# Antibody Fv design against a Miniimonas nuclear transport factor 2 family protein

The target is a nuclear transport factor 2 family protein from Miniimonas.

Target sequence: MIEPSGTASLHEAESAFQVAFRTGDVVALEEILHPDVRYVGPDGITVDRAADLAARRSGVLVLDEVVELDREVQVFGPVGVSRVLLHLAGSVSGQPIDATLIYTRTWQWVEGRWIVVAAHASLGAVGSQVQAA

Starting Fv, with heavy (HC) and light (LC) chains each numbered sequentially: VH: QVQLVQSGSEVKKPGASVTVSCKASGYTFTNHLIHWVRQAPGQGLEWIGWIYGGSRYTNYGQKFEDRVSMTRETSISTAYMELRSLRSDDTAVYYCLTKYYTDGTRSVYWGQGTLVTVSS VL: DIQMTQSPSTLSASVGDRVTITCRASQTVYGFLAWYQQKPGKAPNILIYKANRLVNGVPARFSGGGSGTEFTLTISGLQPDDFATYYCQQYYDPPWTFGQGTKVEIK

This is the structural model for those sequences.
Amino acid sequence: MIEPSGTASLHEAESAFQVAFRTGDVVALEEILHPDVRYVGPDGITVDRAADLAARRSGVLVLDEVVELDREVQVFGPVGVSRVLLHLAGSVSGQPIDATLIYTRTWQWVEGRWIVVAAHASLGAVGSQVQAA
Amino acid sequence: QVQLVQSGSEVKKPGASVTVSCKASGYTFTNHLIHWVRQAPGQGLEWIGWIYGGSRYTNYGQKFEDRVSMTRETSISTAYMELRSLRSDDTAVYYCLTKYYTDGTRSVYWGQGTLVTVSS
Amino acid sequence: DIQMTQSPSTLSASVGDRVTITCRASQTVYGFLAWYQQKPGKAPNILIYKANRLVNGVPARFSGGGSGTEFTLTISGLQPDDFATYYCQQYYDPPWTFGQGTKVEIK
């Protein structure tokens, strides 16, 4: 029977994605990312799945630290959205990455699992908000 | 250059609280974590938790969750760690540290340490 | 919590020796492991991150190896400055835990 596409299963999918993401597990990433996925970085540049997997296979992308600061998920039937505030450290082709980013990922529930169909990252400046007194 | 400067030594009685400060300079404080680690005399290192410099997001080790509070004051680039309900086995040197990437390599900068002595 | 176990606890060696310290994790930490050196009265200094990446300025005689649950720190050609206590630390999953330490002593 069809597995429930609820918030608990989306939390599990986001967590599995982050393990694959930070360990560079291209096999897992290829299974989680839709073939036609587009990622738009904070610089506005679009990266497709092939380019992302190639960077990880080559060892050009090295992530040393991925720390989740905050997470929110929402489920709209077969569509899910995760928003994650991450601190990232590492390098790409010798260029340092040491930044805090908000990732928004759009997920689709297909045949009993969540698949990422779109992603966007922006700078995580929202951490300056004053909270309850 | 990155520097972390901690408050001075403290002597406390069991049941009291202590707050250790860590003033950062030489980097963008609000873009990095401050970690707190302690070392009891003659013992190994124990991670306590982290605070994100840009907001009040924190992560505490389960051992410390009910007794520790981490805060920061961004205008003076300072992190604070409060440990409550002190007991004799809390006697340790308390360190703050930040992790930083430059030129494709890891840099980790430690404060000088703050000795907290809990005497009965 | 991921437990980190180092061996040996104490190691006696002479200048010029090759020494190897091992670190075992209770569950996979993939490659998210660091090695630190600490001298008495001082804060630790990082040597190795991401299991095998040498921090800039650390002498090339230091090297790291392993992945998953089994890791090594190797010092090839031990120098007088290398007599210290060494710690592994996993930073895969909070709480980020340290091994109990390995003291390297002069023979």
């Amino acid at each position: 029977m069809i597995e429930p596409s609820g918030t608990a299963s989306l939390h599990e999918a986001e967590s599995a994605f982050q393990v694959a993401f930070r360990t560079g597990d291209v096999v897992a990433l290829e299974e989680i990312l839709h073939p036609d996925v587009r990622y738009v970085g904070p610089d506005g540049i679009t990266v497709d799945r092939a380019a992302d997997l190639a960077a990880r296979r080559s060892g050009v992308l090295v992530l040393d630290e991925v720390v989740e600061l905050d997470r929110e998920v929402q489920v709209f039937g077969p569509v899910g959205v995760s928003r994650v505030l991450l601190h990232l450290a590492g390098s790409v082709s010798g260029q340092p990455i040491d930044a805090t980013l908000i990732y928004t990922r759009t997920w689709q529930w297909v045949e009993g699992r969540w698949i990422v169909v779109a992603a966007h990252a922006s700078l995580g400046a929202v951490g300056s908000q004053v909270q309850a007194a | 250059q990155v520097q972390l400067v901690q408050s001075g030594s403290e002597v406390k009685k069991p049941g009291a609280s202590v707050t250790v400060s860590c003033k950062a300079s030489g980097y963008t404080f609000t873009n990095h974590l401050i970690h707190w680690v302690r070392q009891a005399p003659g013992q190994g290192l124990e991670w306590i938790g982290w605070i994100y410099g840009g907001s009040r997001y924190t992560n505490y080790g389960q051992k410390f969750e009910d007794r520790v509070s981490m805060t920061r004051e961004t205008s003076i680039s300072t992190a604070y760690m409060e440990l409550r309900s002190l007991r004799s086995d809390d006697t340790a040197v308390y360190y703050c540290l930040t992790k930083y990437y430059t030129d494709g390599t890891r840099s980790v900068y430690w404060g000088q340490g703050t000795l907290v002595t809990v005497s009965s | 919590d991921i437990q980190m176990t180092q061996s040996p606890s104490t190691l006696s060696a002479s200048v010029g020796d090759r020494v190897t310290i091992t670190c075992r994790a209770s569950q996979t930490v993939y490659g998210f492991l660091a090695w630190y050196q600490q001298k008495p009265g001082k804060a630790p200094n990082i040597l190795i991150y991401k299991a095998n990446r040498l921090v800039n300025g650390v002498p090339a005689r230091f090297s790291g190896g392993g992945s998953g649950t089994e890791f090594t720190l190797t010092i090839s050609g031990l120098q007088p400055d290398d007599f210290a206590t060494y710690y592994c630390q996993q930073y895969y999953d909070p709480p980020w835990t340290f091994g109990q330490g390995t003291k390297v002593e002069i023979k």

All structures and binding changes here are computed predictions, and none has been measured.

## The light chain near target R22 and D64

The first trial makes the swap LC Y49K in the starting design, and the variant is predicted to be the weaker binder. The framework tyrosine rests against target D64. A lysine could in principle pair with that aspartate, but it finds no lasting contact, and HC Y101 also loses its backbone hydrogen bond to target D98. The ring's broad surface seems to be worth more here than a flexible positive charge. The starting design remains the running best.

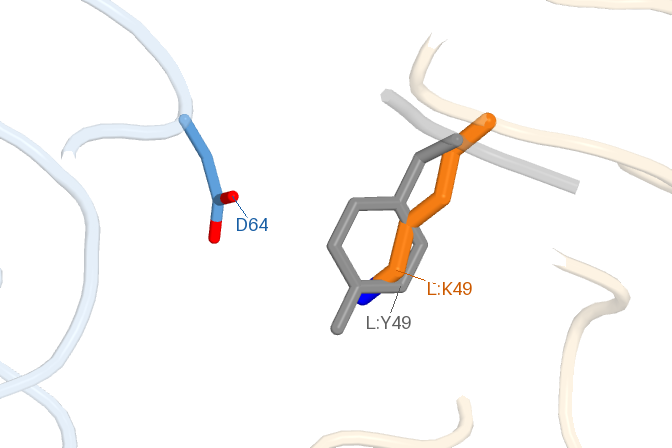
LC Y49K beside target D64, with the old side chain in gray, the new one in orange and the target's residues in blue. The close-ups each come from a single predicted structure, whose polar contacts are dashed; a bond that most other predictions lack is treated as absent in the text.

LC F32M gives a much worse binder in the prediction. In CDR-L1, the phenylalanine lies against both R22, in a target helix, and D64, in a target strand. With methionine, the Fv can no longer be placed on the target with confidence, so there are no new contacts to read. Methionine keeps the hydrophobic character, which suggests that this alone is not enough at the position.

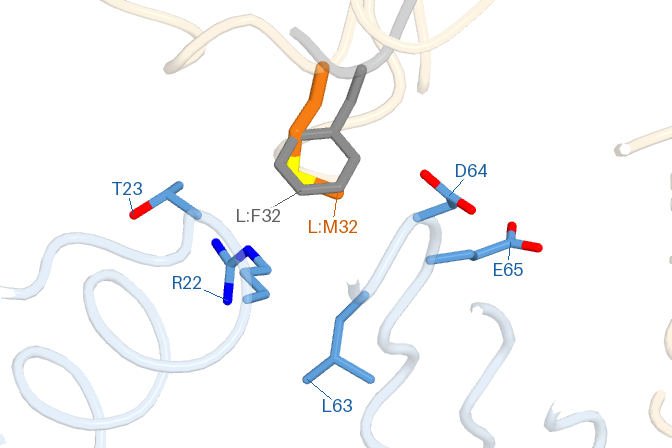
LC F32M with target R22, T23, L63, D64 and E65.

Combining HC N31I with LC F32Q sharply reduces predicted engagement relative to the running best. HC N31, in CDR-H1, hydrogen-bonds through its backbone to target H87, while LC F32 spans target R22 and D64. The variant has no reliable modelled arrangement. The previous trial makes the loss of the phenylalanine a plausible cause, but the two swaps cannot be separated, and neither is kept.

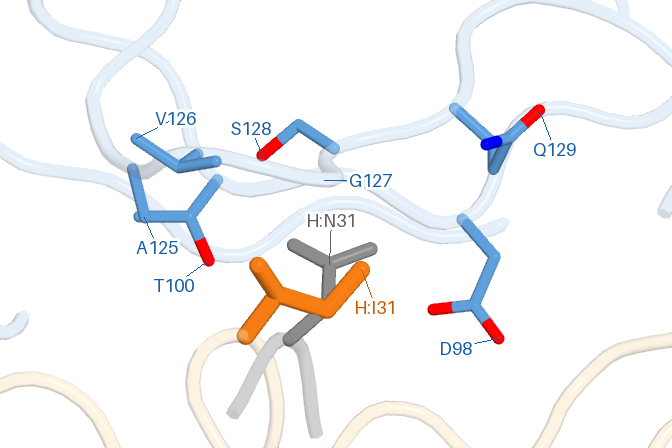
HC N31I with target D98, T100 and the stretch from A125 to Q129.

## Heavy-chain loops along the target strands

Built from the running best, the HC N31E variant is predicted to bind more strongly. Glutamate keeps the backbone hydrogen bond to target H87 and adds no contact of its own. The differences appear in CDR-H3, where HC R106 gains a salt bridge to target D98 and contact with A89. HC Y101 exchanges its backbone hydrogen bond to target D98 for a hydrogen bond to the backbone of G90. The benefit may therefore be indirect, though the contacts do not show how it arises. HC E31 is carried forward.

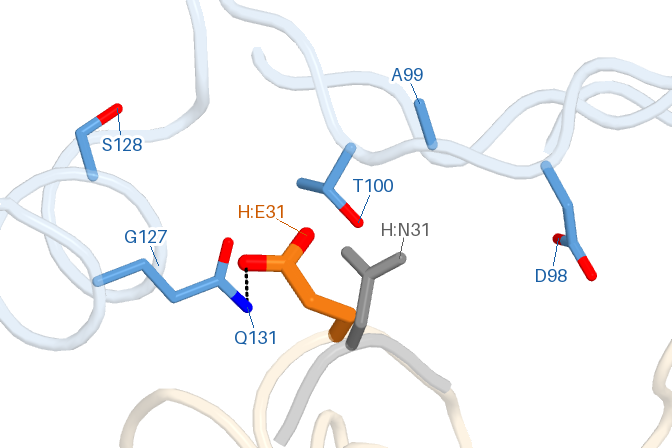
HC N31E with target D98, A99, T100, G127, S128 and Q131.

HC Y101F together with LC Y91G yields a worse predicted binder. In the running best, HC Y101 lies across target A89, G90, P96 and D98, hydrogen-bonding to D64 and the G90 backbone. Phenylalanine retains much of that surface and bonds through its backbone to D98, but it has no hydroxyl, and those two earlier bonds disappear. In CDR-L3, glycine gives up the contact between LC Y91 and target E65.

HC R106 also lets go of target A89 and D98, while LC K50 gains a salt bridge to D64. Either swap could account for the decline, and both are dropped.

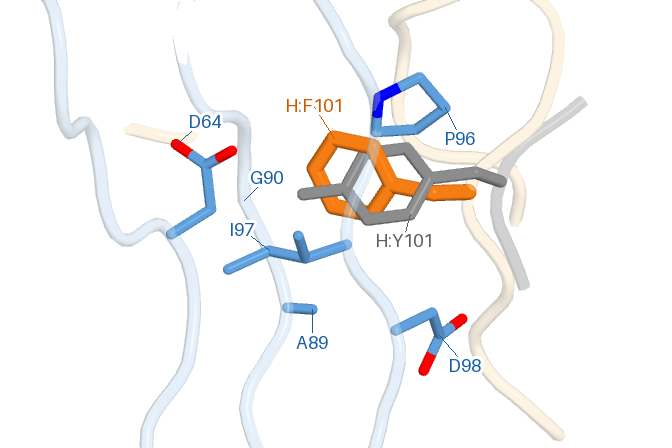
HC Y101F with target D64, A89, G90, P96, I97 and D98.

## Light-chain loops at the target helix

With LC Y30R, modelled engagement falls far below that of the running best. This CDR-L1 tyrosine sits against target T23, and the arginine variant yields no trustworthy placement. A flat ring probably covers this patch of helix better than a long charged chain does. Repulsion from nearby target R22 is also possible, but there is no dependable structure in which to check it.

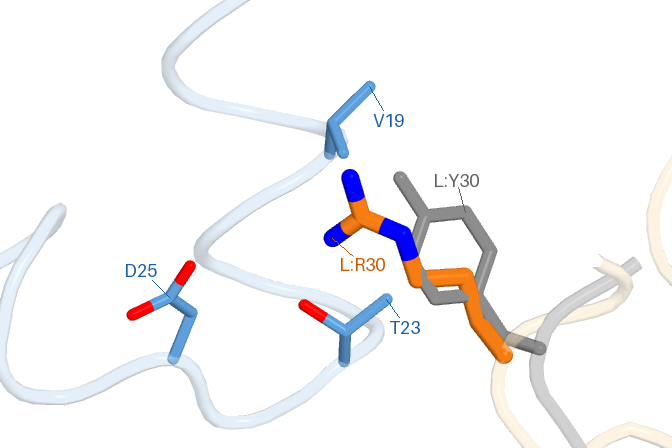
LC Y30R with target V19, T23 and D25.

The next variant carries LC F32W and LC K50R, and it is expected to be by far the weaker binder. Before the swaps, LC F32 touches target R22 and D64, and LC K50 in CDR-L2 lies against D64 while hydrogen-bonding to the L63 backbone. Afterwards the binding arrangement is uncertain. Both swaps preserve chemical class but add bulk around the same aspartate, so crowding is a reasonable guess. The running best is unchanged.

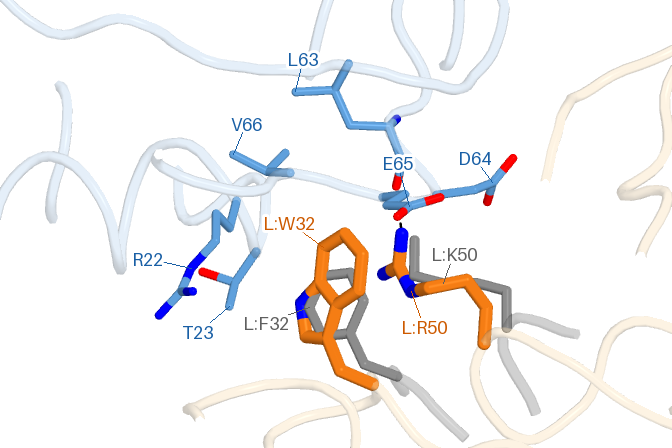
LC F32W and LC K50R with target R22, T23 and L63 through V66.

LC Y92F makes a better predicted binder. This CDR-L3 residue keeps its contact with target R22 and its backbone hydrogen bond to that residue, and now also reaches V19. The tyrosine hydroxyl had no hydrogen bond to the target, so removing it plausibly lets the ring settle against the nonpolar valine.

Elsewhere, HC G54 gains a backbone-to-backbone hydrogen bond with target G127, HC Y57 loses its hydrogen bond to D70, and LC F32 loses contact with D64. LC F92 joins HC E31 in the running best.

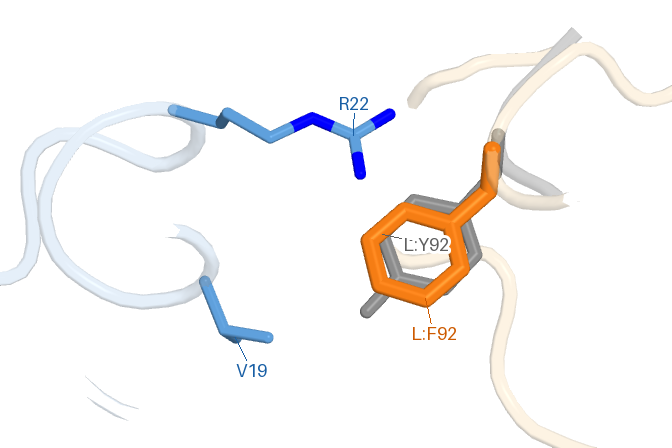
LC Y92F with target V19 and R22.

## CDR-H2 and CDR-H3

Predicted engagement is greatly reduced by the pair HC W50L and HC R106H. The CDR-H2 tryptophan covers target V67 and L69, while the CDR-H3 arginine forms salt bridges with E65 and D98 and touches A89. Neither replacement holds a consistent contact. The Fv shifts on the target, separating HC Y57 from D70 and L85 and breaking the hydrogen bond from HC Y101 to D64.

Leucine offers less hydrophobic surface than tryptophan, and histidine is shorter than arginine and mostly uncharged. Both losses could matter, and this trial cannot apportion them. Neither swap is kept.

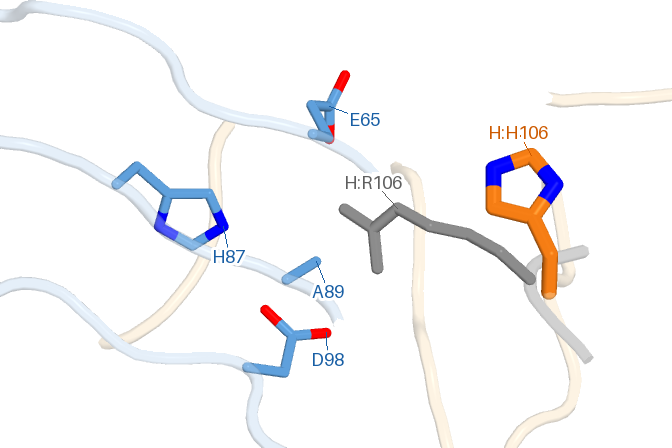
HC R106H with target E65, H87, A89 and D98.

Adding HC S55G and HC Y100H to the running best produces the stronger binder in the prediction. Both positions are peripheral. HC S55 only grazes target G127, and glycine makes no persistent contact. At HC 100, tyrosine and histidine alike just brush target D98.

The larger changes center on target D64, which gains a salt bridge from HC R106, a hydrogen bond from LC Y91 and renewed contact with LC F32, while losing its hydrogen bond from HC Y101. The HC G54 bond to target G127 and the HC H32 contact with D98 also disappear. The swaps may help the loops settle around D64, but neither can be credited alone. Both are carried forward.

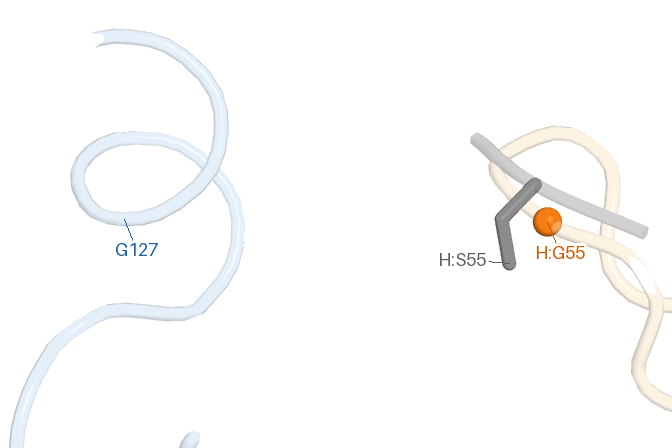
HC S55G beside target G127.

## CDR-L3 beside target D64, E65 and V67

LC Y91D is computed to be a worse binder. The tyrosine hydrogen-bonds to target D64 and lies against E65, whereas aspartate makes only a glancing contact with R22. Two salt bridges vanish, from HC K99 to target E65 and from HC R106 to D64. Target D64 picks up a hydrogen bond from HC Y101 and a salt bridge from LC R53, apparently without making up the loss. Another negative charge beside these two acids probably disrupts their pairing with the binder. LC Y91 stays.

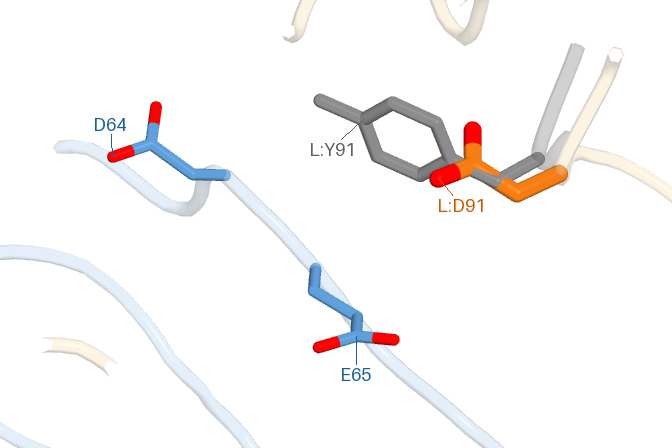
LC Y91D with target D64 and E65.

With LC W96R, predicted engagement is comparable to the running best. Tryptophan rests against target E65 and V67, while arginine gives up the valine and forms a salt bridge with E65. The new charge pair seems roughly to offset the lost surface, and the swap is not adopted.

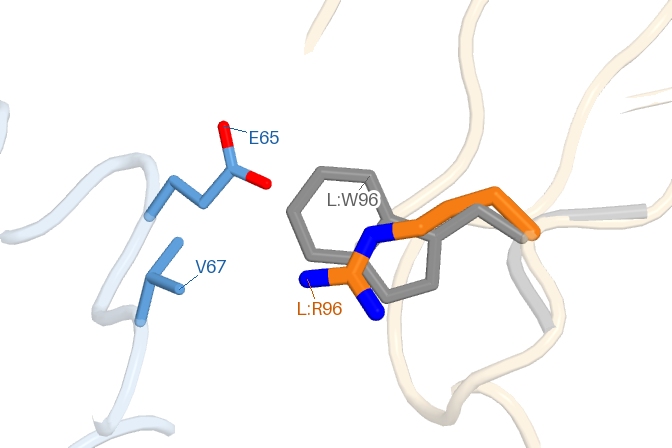
LC W96R with target E65 and V67.

The LC W96Y variant, also built from the running best, is predicted to be neither stronger nor weaker. The smaller ring loses target E65 and only skims V67. Since it adds no compensating salt bridge, the simpler reading of both trials is that the tryptophan's contacts contribute little. LC W96 remains, but the position looks tolerant.

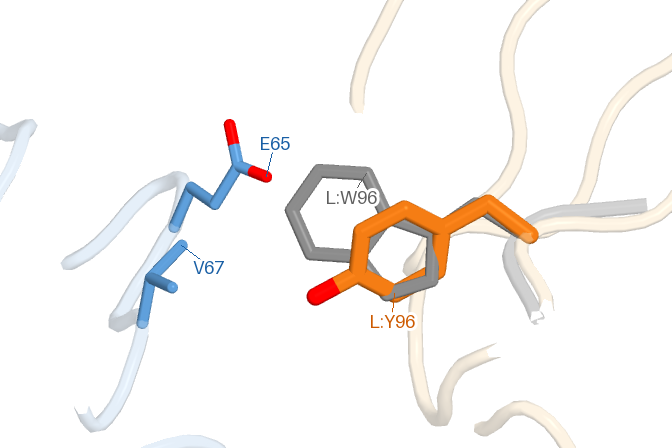
LC W96Y with target E65 and V67.

## CDR-H3 and the neighboring light-chain loops

HC R106N with LC Y30Q gives a far worse predicted binder. In the running best, the arginine bridges target D64 and E65, and the tyrosine covers V19 and T23. With neutral amides at both sites, no dependable complex emerges. The loss agrees with the earlier trials at these positions, although only LC Y30 has been changed on its own. Both swaps are discarded.

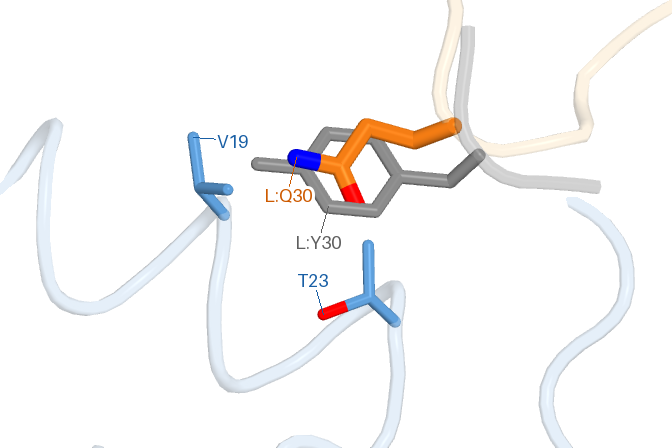
LC Y30Q with target V19 and T23.

Pairing HC Y101N with LC F32R leaves modelled engagement about level with the running best. Asparagine loses the tyrosine's packing with target D64, G90 and P96, but keeps A89 and D98, including the backbone bond to D98. It also hydrogen-bonds to the backbones of G90 and I97. Where LC F32 lay against target R22 and D64, arginine stays against D64 and hydrogen-bonds to the backbones of R22, L63 and D64.

Nearby, LC D93 gains a salt bridge to target R22, LC Y91 gains packing with D64, and LC F92 moves from V19 to T23. LC Y49 loses target D64, and LC K50 loses its bond to L63. Polar contacts seem able to stand in for the two rings, so LC 32 need not be aromatic, at least in this pairing. The running best stands.

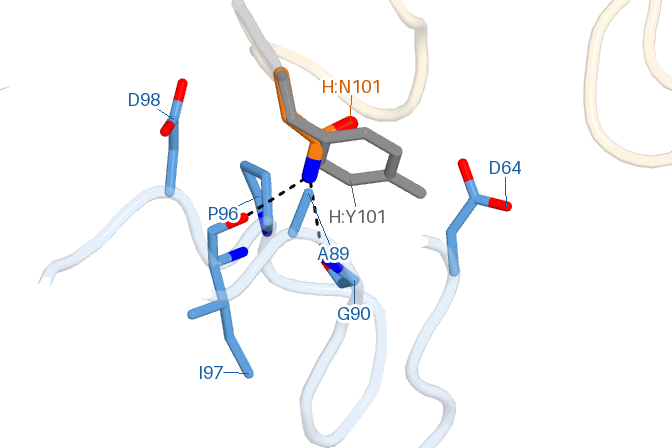
HC Y101N with target D64, A89, G90, P96, I97 and D98.

The variant with HC G104S and LC K50R is expected to bind about as well as the running best. In CDR-H3, the glycine lightly touches target P96, and serine instead hydrogen-bonds to the G94 backbone. LC R50 reproduces the lysine's contact with target D64 and its bond to the L63 backbone. This tolerance points toward LC F32W as the cause of the earlier paired loss, though the background differs and neither swap was tried alone. The pair is not carried forward.

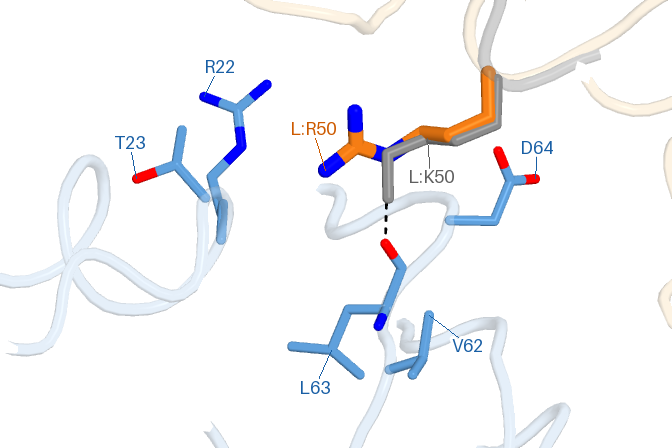
LC K50R with target R22, T23, V62, L63 and D64.

## What this target wants from a binder

The best design carries HC N31E, HC S55G, HC Y100H and LC Y92F. It is predicted to bind far better than the start, with a confidently modelled interface.

Final Fv: VH: QVQLVQSGSEVKKPGASVTVSCKASGYTFTEHLIHWVRQAPGQGLEWIGWIYGGGRYTNYGQKFEDRVSMTRETSISTAYMELRSLRSDDTAVYYCLTKHYTDGTRSVYWGQGTLVTVSS VL: DIQMTQSPSTLSASVGDRVTITCRASQTVYGFLAWYQQKPGKAPNILIYKANRLVNGVPARFSGGGSGTEFTLTISGLQPDDFATYYCQQYFDPPWTFGQGTKVEIK

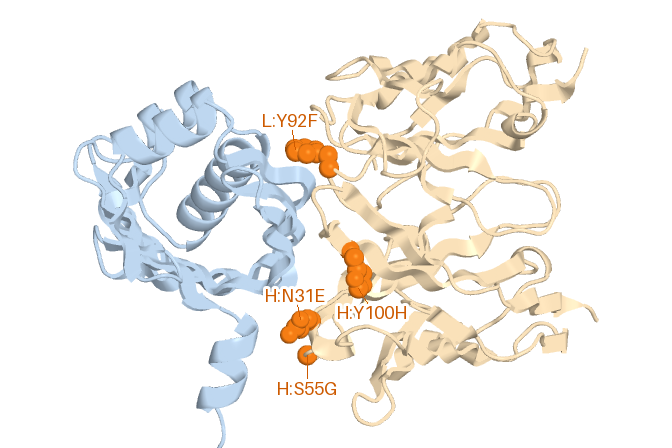
The whole final complex, with the target in pale blue, the binder in pale orange and side chains that differ from the start as orange spheres.

At target D64 and E65, the predictions favor positive charge from HC K99 and HC R106, flanked by tyrosines at LC 49 and LC 91 and either lysine or arginine at LC 50. They disfavor an acid at LC 91 and a lysine at LC 49. Both variants lacking HC R106 fare much worse, though each has a second swap.

At the helix bearing target V19, R22 and T23, they favor tyrosine at LC 30 and phenylalanine at LC 92 and LC 32. Arginine at LC 30 and methionine at LC 32 are the clearest choices to avoid. Glutamine and tryptophan at LC 32 are suspect from paired trials, while arginine there is tolerated alongside HC N101.

Along the target strands, the modelled interface rests on HC L33, W50, Y52 and Y57, which together cover target V67, L69, D70, L85 and T100. Hydrophobic and aromatic side chains appear to suit this surface, although only HC W50 was varied, and only in a pair. HC Y101 covers target A89, G90, P96 and D98, and LC 96 accepts tryptophan, tyrosine or arginine. At the rim, the predictions favor HC E31 and the pair HC G55 and H100, probably for their influence on neighboring contacts.